Q: What surface of the target does this minibinder cover?

A: The target is SecB, a preprotein translocase subunit from Flavobacterium. The binder covers a strand near its N terminus, a largely hydrophobic helical face beside it, and neighbouring loops. All structures and outcomes here are computed predictions, with no laboratory measurement behind them.

Q: The target sequence is: MSDNNKTYKLKSLSLIESNFRREAEIDFSIEIENEIDIDIQHTLIANDVIITLQVDLIGKYKRKKLFRFTTKYLGVFEIGNEDILPVEKFVEANGPAIMYPFIREHIAGTSLKAGMKPVLLPPVNFIKLSLDNKAKKALSK

The starting binder, our initial parent sequence, is: VSLEEAKRYFREKDYHRALDILARLAIRFGGNFELEFRFDYDEDADEEDYDNVLGIPDVELTPLPQ

This is the structural model for those sequences.
Amino acid sequence: MSDNNKTYKLKSLSLIESNFRREAEIDFSIEIENEIDIDIQHTLIANDVIITLQVDLIGKYKRKKLFRFTTKYLGVFEIGNEDILPVEKFVEANGPAIMYPFIREHIAGTSLKAGMKPVLLPPVNFIKLSLDNKAKKALSK
Amino acid sequence: VSLEEAKRYFREKDYHRALDILARLAIRFGGNFELEFRFDYDEDADEEDYDNVLGIPDVELTPLPQ
């Protein structure tokens, strides 16, 4: 009895942390360097997986931090057909990839309220991010 | 932007653009929506193949009452 129609479902997506700070005076004619850190956590509860995606974005010029966003979203997913896509793979790539554009839109909106050009998050390959994190963890053992 | 446009990009395996459009549609409903994803990929495929991990999702967006 395999249910090929069972889907992963995003049941709930919540902004749970939004911190923004910028310098009062920023020269927007300069080339600002964006530094991005991504943290992914998950918890399994019954037939659901809860994914927390955090993006920390710092805009810098030379050695000066000009602005910072810290954004965290919590997504509740109903687990789908694990024979097609195991939940372990879903939480490493597919889930975060689904959630990431929501963070991008939030940061862009906050940038506009701050009188800034929209700060746009670049695309992220969560498969590579997951592999890099596994490599770091293996070395630390 | 529209759901059909997002579905077209999913079929073309332009997953970044497809997911962007999907998020832009869903944001219109605030927190009052559900998204369903049906994945069609073979788990024996190469893990480094981004298209294979995300698959070609069949997606539905369901607005929820207020």

How do they meet?

A: The binder's strand pairs with the target's Tyr8 and Leu10. Its second helix lies across the target's Ala97 to Glu105, and its third helix reaches the target's Asn94, Asn125 and Ile127.

Q: Each round tests a binder substitution against the parent sequence, the best so far. What does alanine 23 to isoleucine do in the second helix?

A: It is expected to hurt greatly. Ala23 fits against the target's Pro101 and Phe102, while the variant cannot be placed reliably. There is probably too little room for a branched side chain.

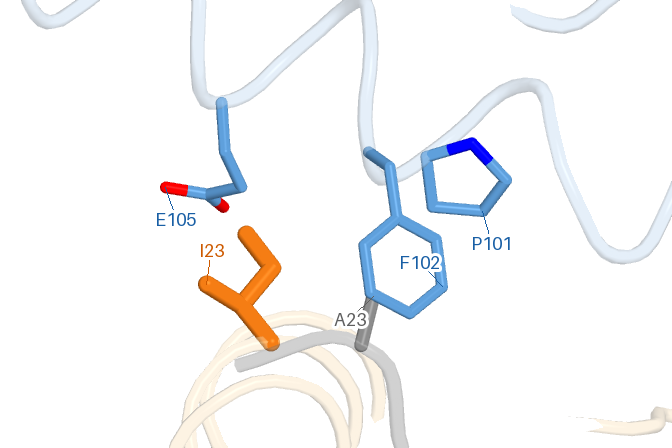
Alanine 23 to isoleucine, overlaid on the parent pose near the target's Pro101, Phe102 and Glu105, with the old side chain gray, the new orange and target residues blue. Only one of the repeated predictions is pictured each time, with dashes for its possible hydrogen bonds; only those that persist from model to model count as bonds in the text.

Q: And glutamate 34 to tyrosine, in the strand?

A: That is expected to hurt. Glu34 forms a salt bridge with the target's Lys9. Tyrosine still touches that lysine and hydrogen bonds to it, but a neutral group seems a poorer partner here.

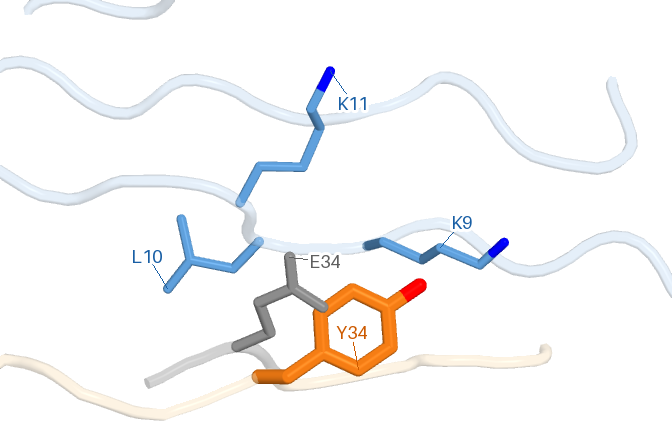
Glutamate 34 to tyrosine, beside the target's Lys9, Leu10 and Lys11.

Q: What about leucine 19 to glutamine, in the second helix?

A: Expect it to hurt badly. Leu19 rests on the target's Ala97 and Ile98, and with glutamine no dependable binding arrangement emerges. Burying an amide against these nonpolar residues is likely to be costly.

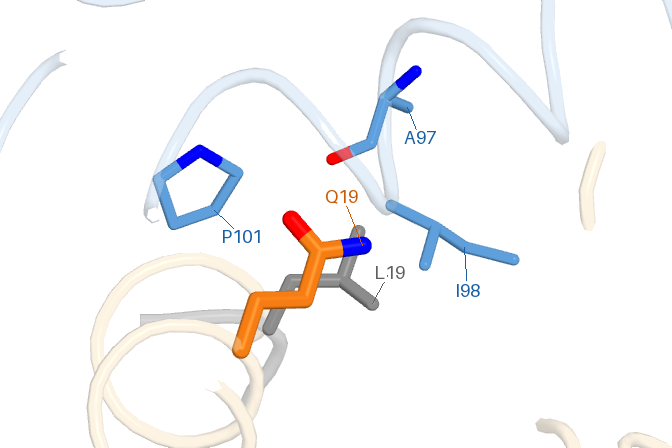
Leucine 19 to glutamine, near the target's Ala97, Ile98 and Pro101.

Q: How does leucine 35 to phenylalanine fare in the strand?

A: It is expected to hurt severely. Leu35 both hydrogen bonds through its backbone to the target's Leu10 and nestles against that residue. The variant's position is uncertain, perhaps because the ring fits poorly where the strands pair.

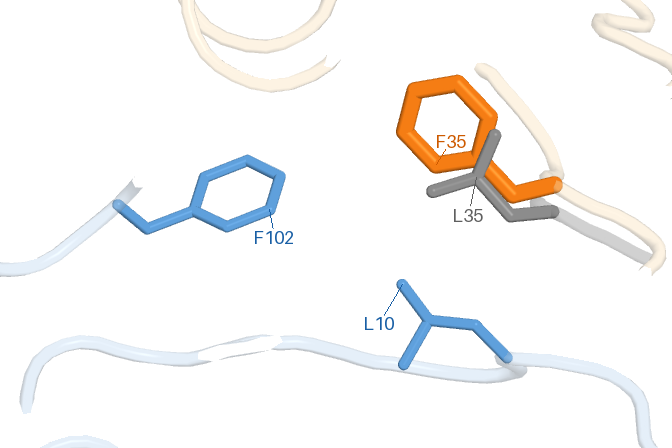
Leucine 35 to phenylalanine, near the target's Leu10 and Phe102.

Q: What happens with histidine 16 to phenylalanine, in the second helix?

A: This is expected to help, and it joins the parent sequence. His16 touches the target's Pro123, whereas phenylalanine also reaches Val124 and Asn125. A nonpolar ring plausibly suits this proline-rich loop better. The gain comes despite the binder's Asp20 now lying near the target's similarly charged Glu105.

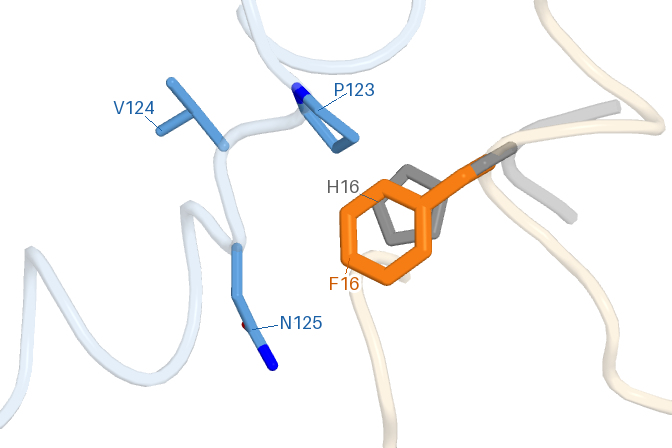
Histidine 16 to phenylalanine, beside the target's Pro123, Val124 and Asn125.

Q: And glutamate 36 to lysine, in the strand?

A: It is expected to help, so the parent sequence now carries both Phe16 and Lys36. Glu36 has a salt bridge to the target's Lys9; lysine gives that up but lies against both Thr7 and Lys9.

Elsewhere, the binder's Tyr41 gains the target's Pro86, and its Glu48 gains the target's Leu131. The binder's Glu47 trades a salt bridge with the target's Lys89 for a backbone hydrogen bond, and its Phe16 loses the target's Val124 and Asn125. The benefit may come from this wider resettling, since local charge does not explain it.

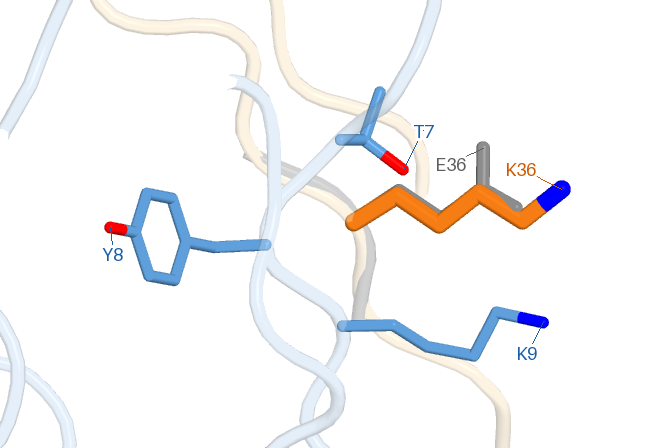
Glutamate 36 to lysine, beside the target's Thr7, Tyr8 and Lys9.

Q: What does tyrosine 50 to glutamine do in the third helix?

A: It is expected to hurt. Tyr50 spans the target's Asn125 and Ile127, while glutamine keeps only Ile127. The broad ring probably covers this patch better than a slender polar chain.

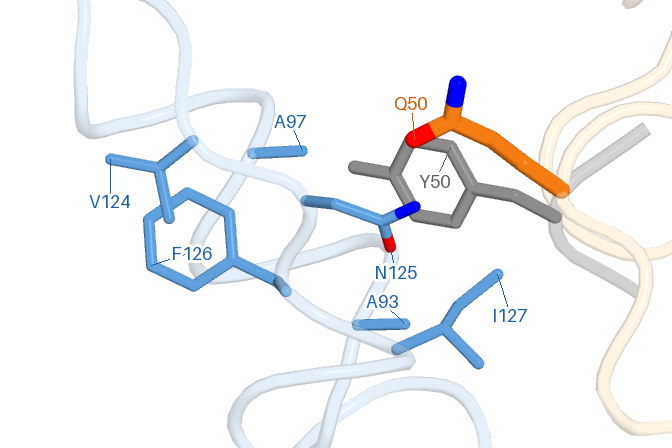
Tyrosine 50 to glutamine, near the target's Asn125, Phe126 and Ile127.

Q: How about alanine 26 to glycine, in the second helix?

A: The substitution is expected to hurt a great deal. Ala26 puts its methyl group against the target's Phe102, and glycine makes no lasting contact. The binder's Glu47 and Val53 also lose the target's Lys89, although its Phe16 regains loop contacts. Glycine may both leave a gap and loosen the helix.

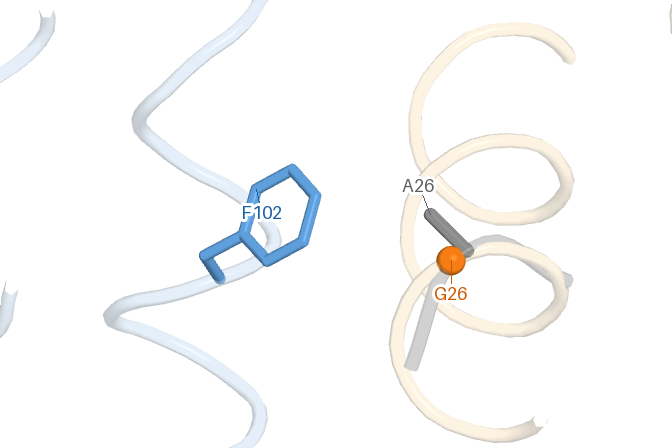
Alanine 26 to glycine, beside the target's Phe102.

Q: And valine 53 to methionine, in the third helix?

A: That is expected to hurt substantially. Val53 touches the target's Lys89 and Ile127 and makes a backbone hydrogen bond to Asn94. Methionine retains only Ile127, and the bond passes to the binder's Leu54. The binder's Tyr41, Glu47 and Glu48 lose contacts too, suggesting that the longer chain displaces this region.

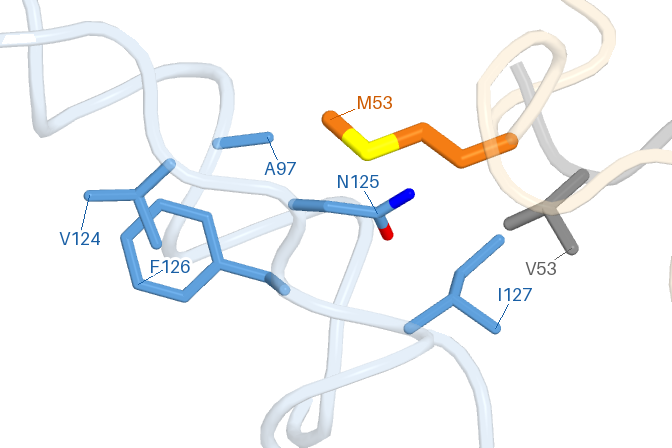
Valine 53 to methionine, with the old binder overlaid on the new pose near the target's Asn125, Phe126 and Ile127.

Q: What comes of glutamate 48 to methionine, in the loop before that helix?

A: It is expected to make little difference, and the parent sequence keeps glutamate. Glu48 touches the target's Leu131, and methionine adds Ile127. The binder's Tyr41 gains the target's Ile84, but its Leu35 loses side-chain contact with the target's Leu10, so the changes may cancel.

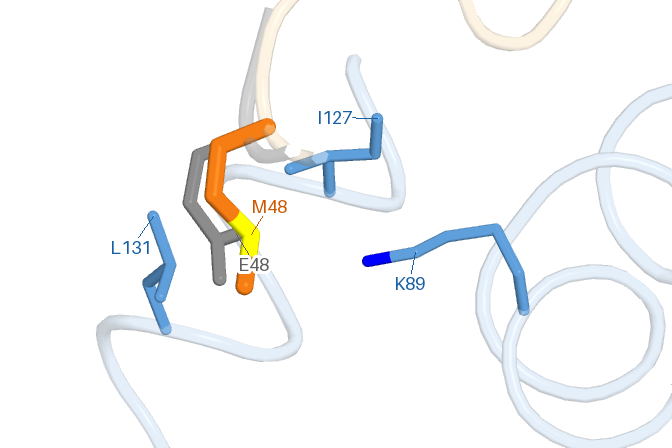
Glutamate 48 to methionine, near the target's Lys89, Ile127 and Leu131.

Q: And glutamate 47 to glycine, in the same loop?

A: This is expected to hurt heavily. Glu47 has a backbone hydrogen bond with the target's Lys89, and the variant finds no trustworthy placement. Glycine still has a backbone, so that bond alone is no explanation; added flexibility or the lost charge may matter.

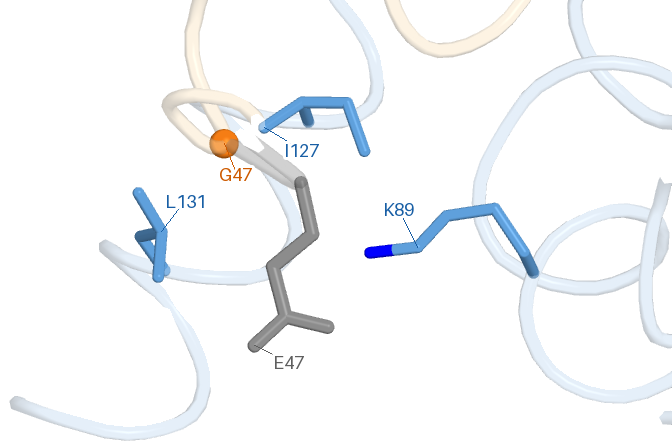
Glutamate 47 to glycine, overlaid on the parent pose near the target's Lys89, Ile127 and Leu131.

Q: What about aspartate 20 to lysine, in the second helix?

A: Expect it to hurt sharply. Asp20 forms a salt bridge with the target's Arg104 while lying close to Glu105. Lysine might seem to suit that glutamate, yet the predicted complex becomes unreliable. Exchanging attraction to the arginine for repulsion probably dominates.

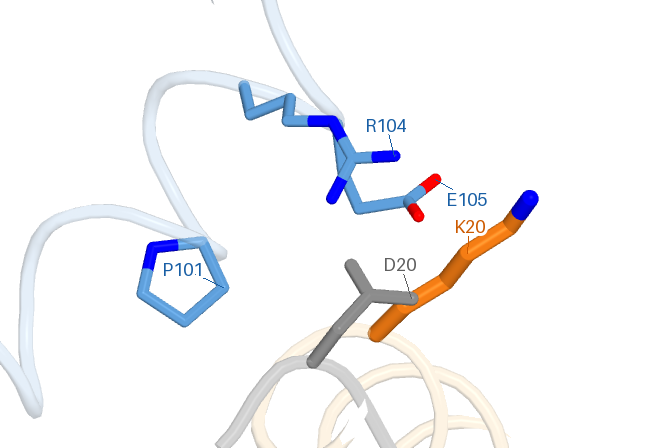
Aspartate 20 to lysine, overlaid on the parent pose near the target's Pro101, Arg104 and Glu105.

Q: How does leucine 54 to arginine fare in the third helix?

A: It is expected to hurt considerably. Leu54 only grazes the target's Asn94, and arginine meets Ile127 instead. The binder's Tyr50 loses the target's Asn125, while its Glu47 and Val53 lose the target's Lys89. A long, charged chain may unsettle its neighbours.

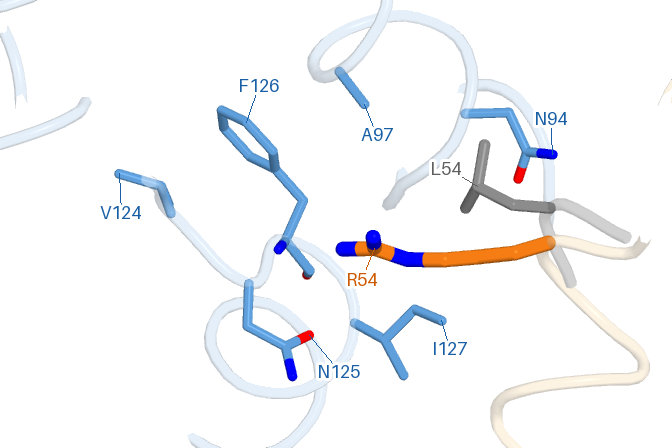
Leucine 54 to arginine, near the target's Asn94, Asn125 and Ile127.

Q: And phenylalanine 39 to alanine, in the strand?

A: That is expected to hurt greatly. Phe39 sits among the target's Tyr8, Leu85, Phe90 and Asn94, and with alanine the binder has no clear seat. A methyl group presumably leaves this mostly hydrophobic pocket unfilled.

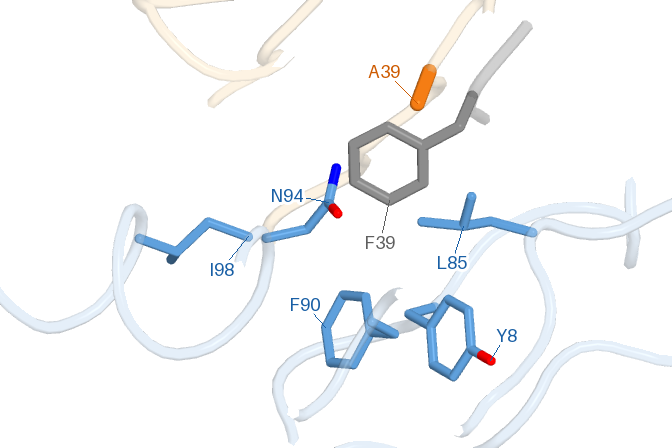
Phenylalanine 39 to alanine, among the target's Tyr8, Leu85, Phe90, Asn94 and Ile98.

Q: What about phenylalanine 39 to asparagine?

A: It too is expected to hurt greatly, again leaving the placement in doubt. Asparagine is larger than alanine, but polar and still smaller than the ring. Both results suggest that the pocket lined by the target's Tyr8 and Phe90 needs nonpolar bulk.

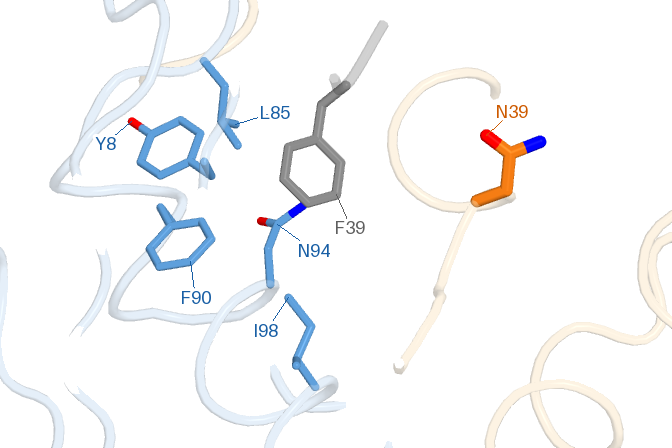
Phenylalanine 39 to asparagine, overlaid on the parent pose among the target's Tyr8, Leu85, Phe90, Asn94 and Ile98.

Q: What does arginine 38 to asparagine do, next door?

A: It is expected to hurt a lot. Arg38 lies along the target's Asn5 and Thr7, whereas asparagine merely brushes Lys6 and Thr7. The binder's Glu47 also loses its bond to the target's Lys89. The shorter chain may lack the necessary reach.

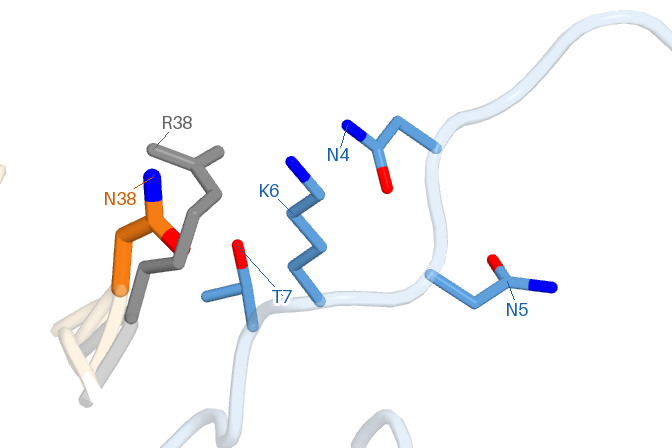
Arginine 38 to asparagine, beside the target's Asn4, Asn5, Lys6 and Thr7.

Q: And arginine 38 to leucine?

A: This is also expected to hurt a lot. Leucine touches the target's Lys6 in place of Asn5 and Thr7. The binder's Phe33 loses the target's Leu10, and its Glu47 and Val53 lose the target's Lys89, despite gains elsewhere. Both replacements are shorter and uncharged, so either length or charge could matter.

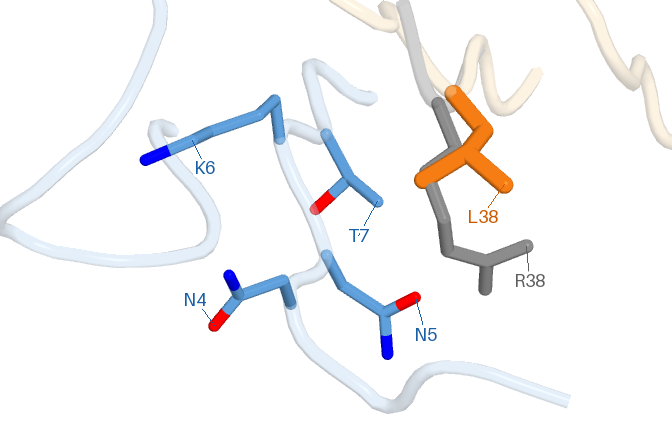
Arginine 38 to leucine, beside the target's Asn4, Asn5, Lys6 and Thr7.

Q: How about leucine 35 to valine, in the strand?

A: It is expected to hurt severely. Leu35 pairs with the target's Leu10, but valine yields no convincing complex, even though it generally favours strands. With phenylalanine also faring poorly, the site seems to require leucine's particular size and shape.

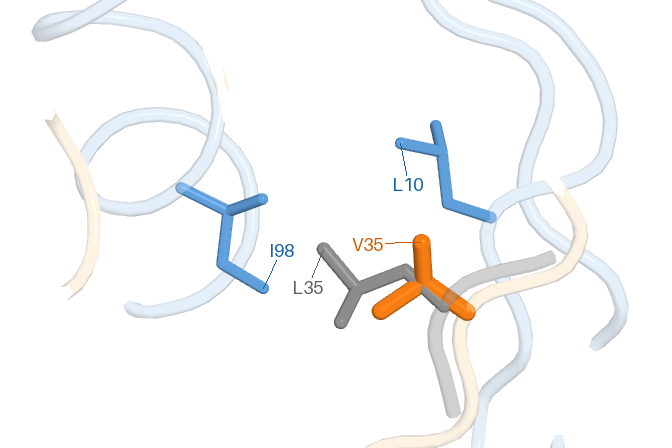
Leucine 35 to valine, near the target's Leu10 and Ile98.

Q: And alanine 23 to threonine, in the second helix?

A: Expect it to hurt badly. Alanine's fit against the target's Pro101 and Phe102 gives way to an unresolved placement. Threonine, like isoleucine, branches next to the backbone, which could crowd this spot and strain the helix.

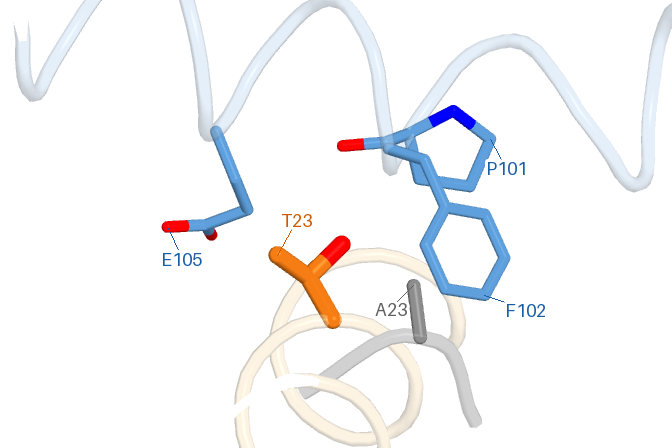
Alanine 23 to threonine, overlaid on the parent pose near the target's Pro101, Phe102 and Glu105.

Q: Which design comes out best overall?

A: The one combining histidine 16 to phenylalanine with glutamate 36 to lysine: VSLEEAKRYFREKDYFRALDILARLAIRFGGNFELKFRFDYDEDADEEDYDNVLGIPDVELTPLPQ

It is predicted to be far better than the start, with a confidently modelled interface in which its Phe16 lies against the target's Tyr100, Arg104, Pro122 and Pro123.

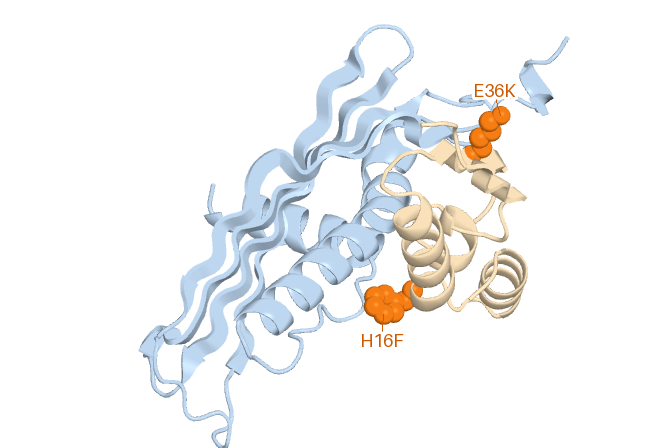
The final complex, with the target pale blue, the binder pale orange and side chains that differ from the start as orange spheres.

Q: So what does this target want from a binder?

A: The predictions favour a closely fitted hydrophobic centre. In the binder, that means Phe39 in the target's pocket around Tyr8 and Phe90, Leu35 against the target's Leu10, and Leu19 against its Ala97 and Ile98. Small alanines at binder positions 23 and 26 suit the target's Phe102.

Around that centre, they favour the binder's Phe16 at the proline-rich loop, acidic Asp20 and Glu34 facing the target's Arg104 and Lys9, and long, basic Lys36 and Arg38 along the target's strand. The binder's Glu47, Tyr50, Val53 and Leu54 are best retained, while position 48 tolerates methionine.

They disfavour branching at binder position 23, resizing at 35, polar residues at 19 or 39, glycine at 26 or 47, longer chains at 53 or 54, and a positive charge at 20.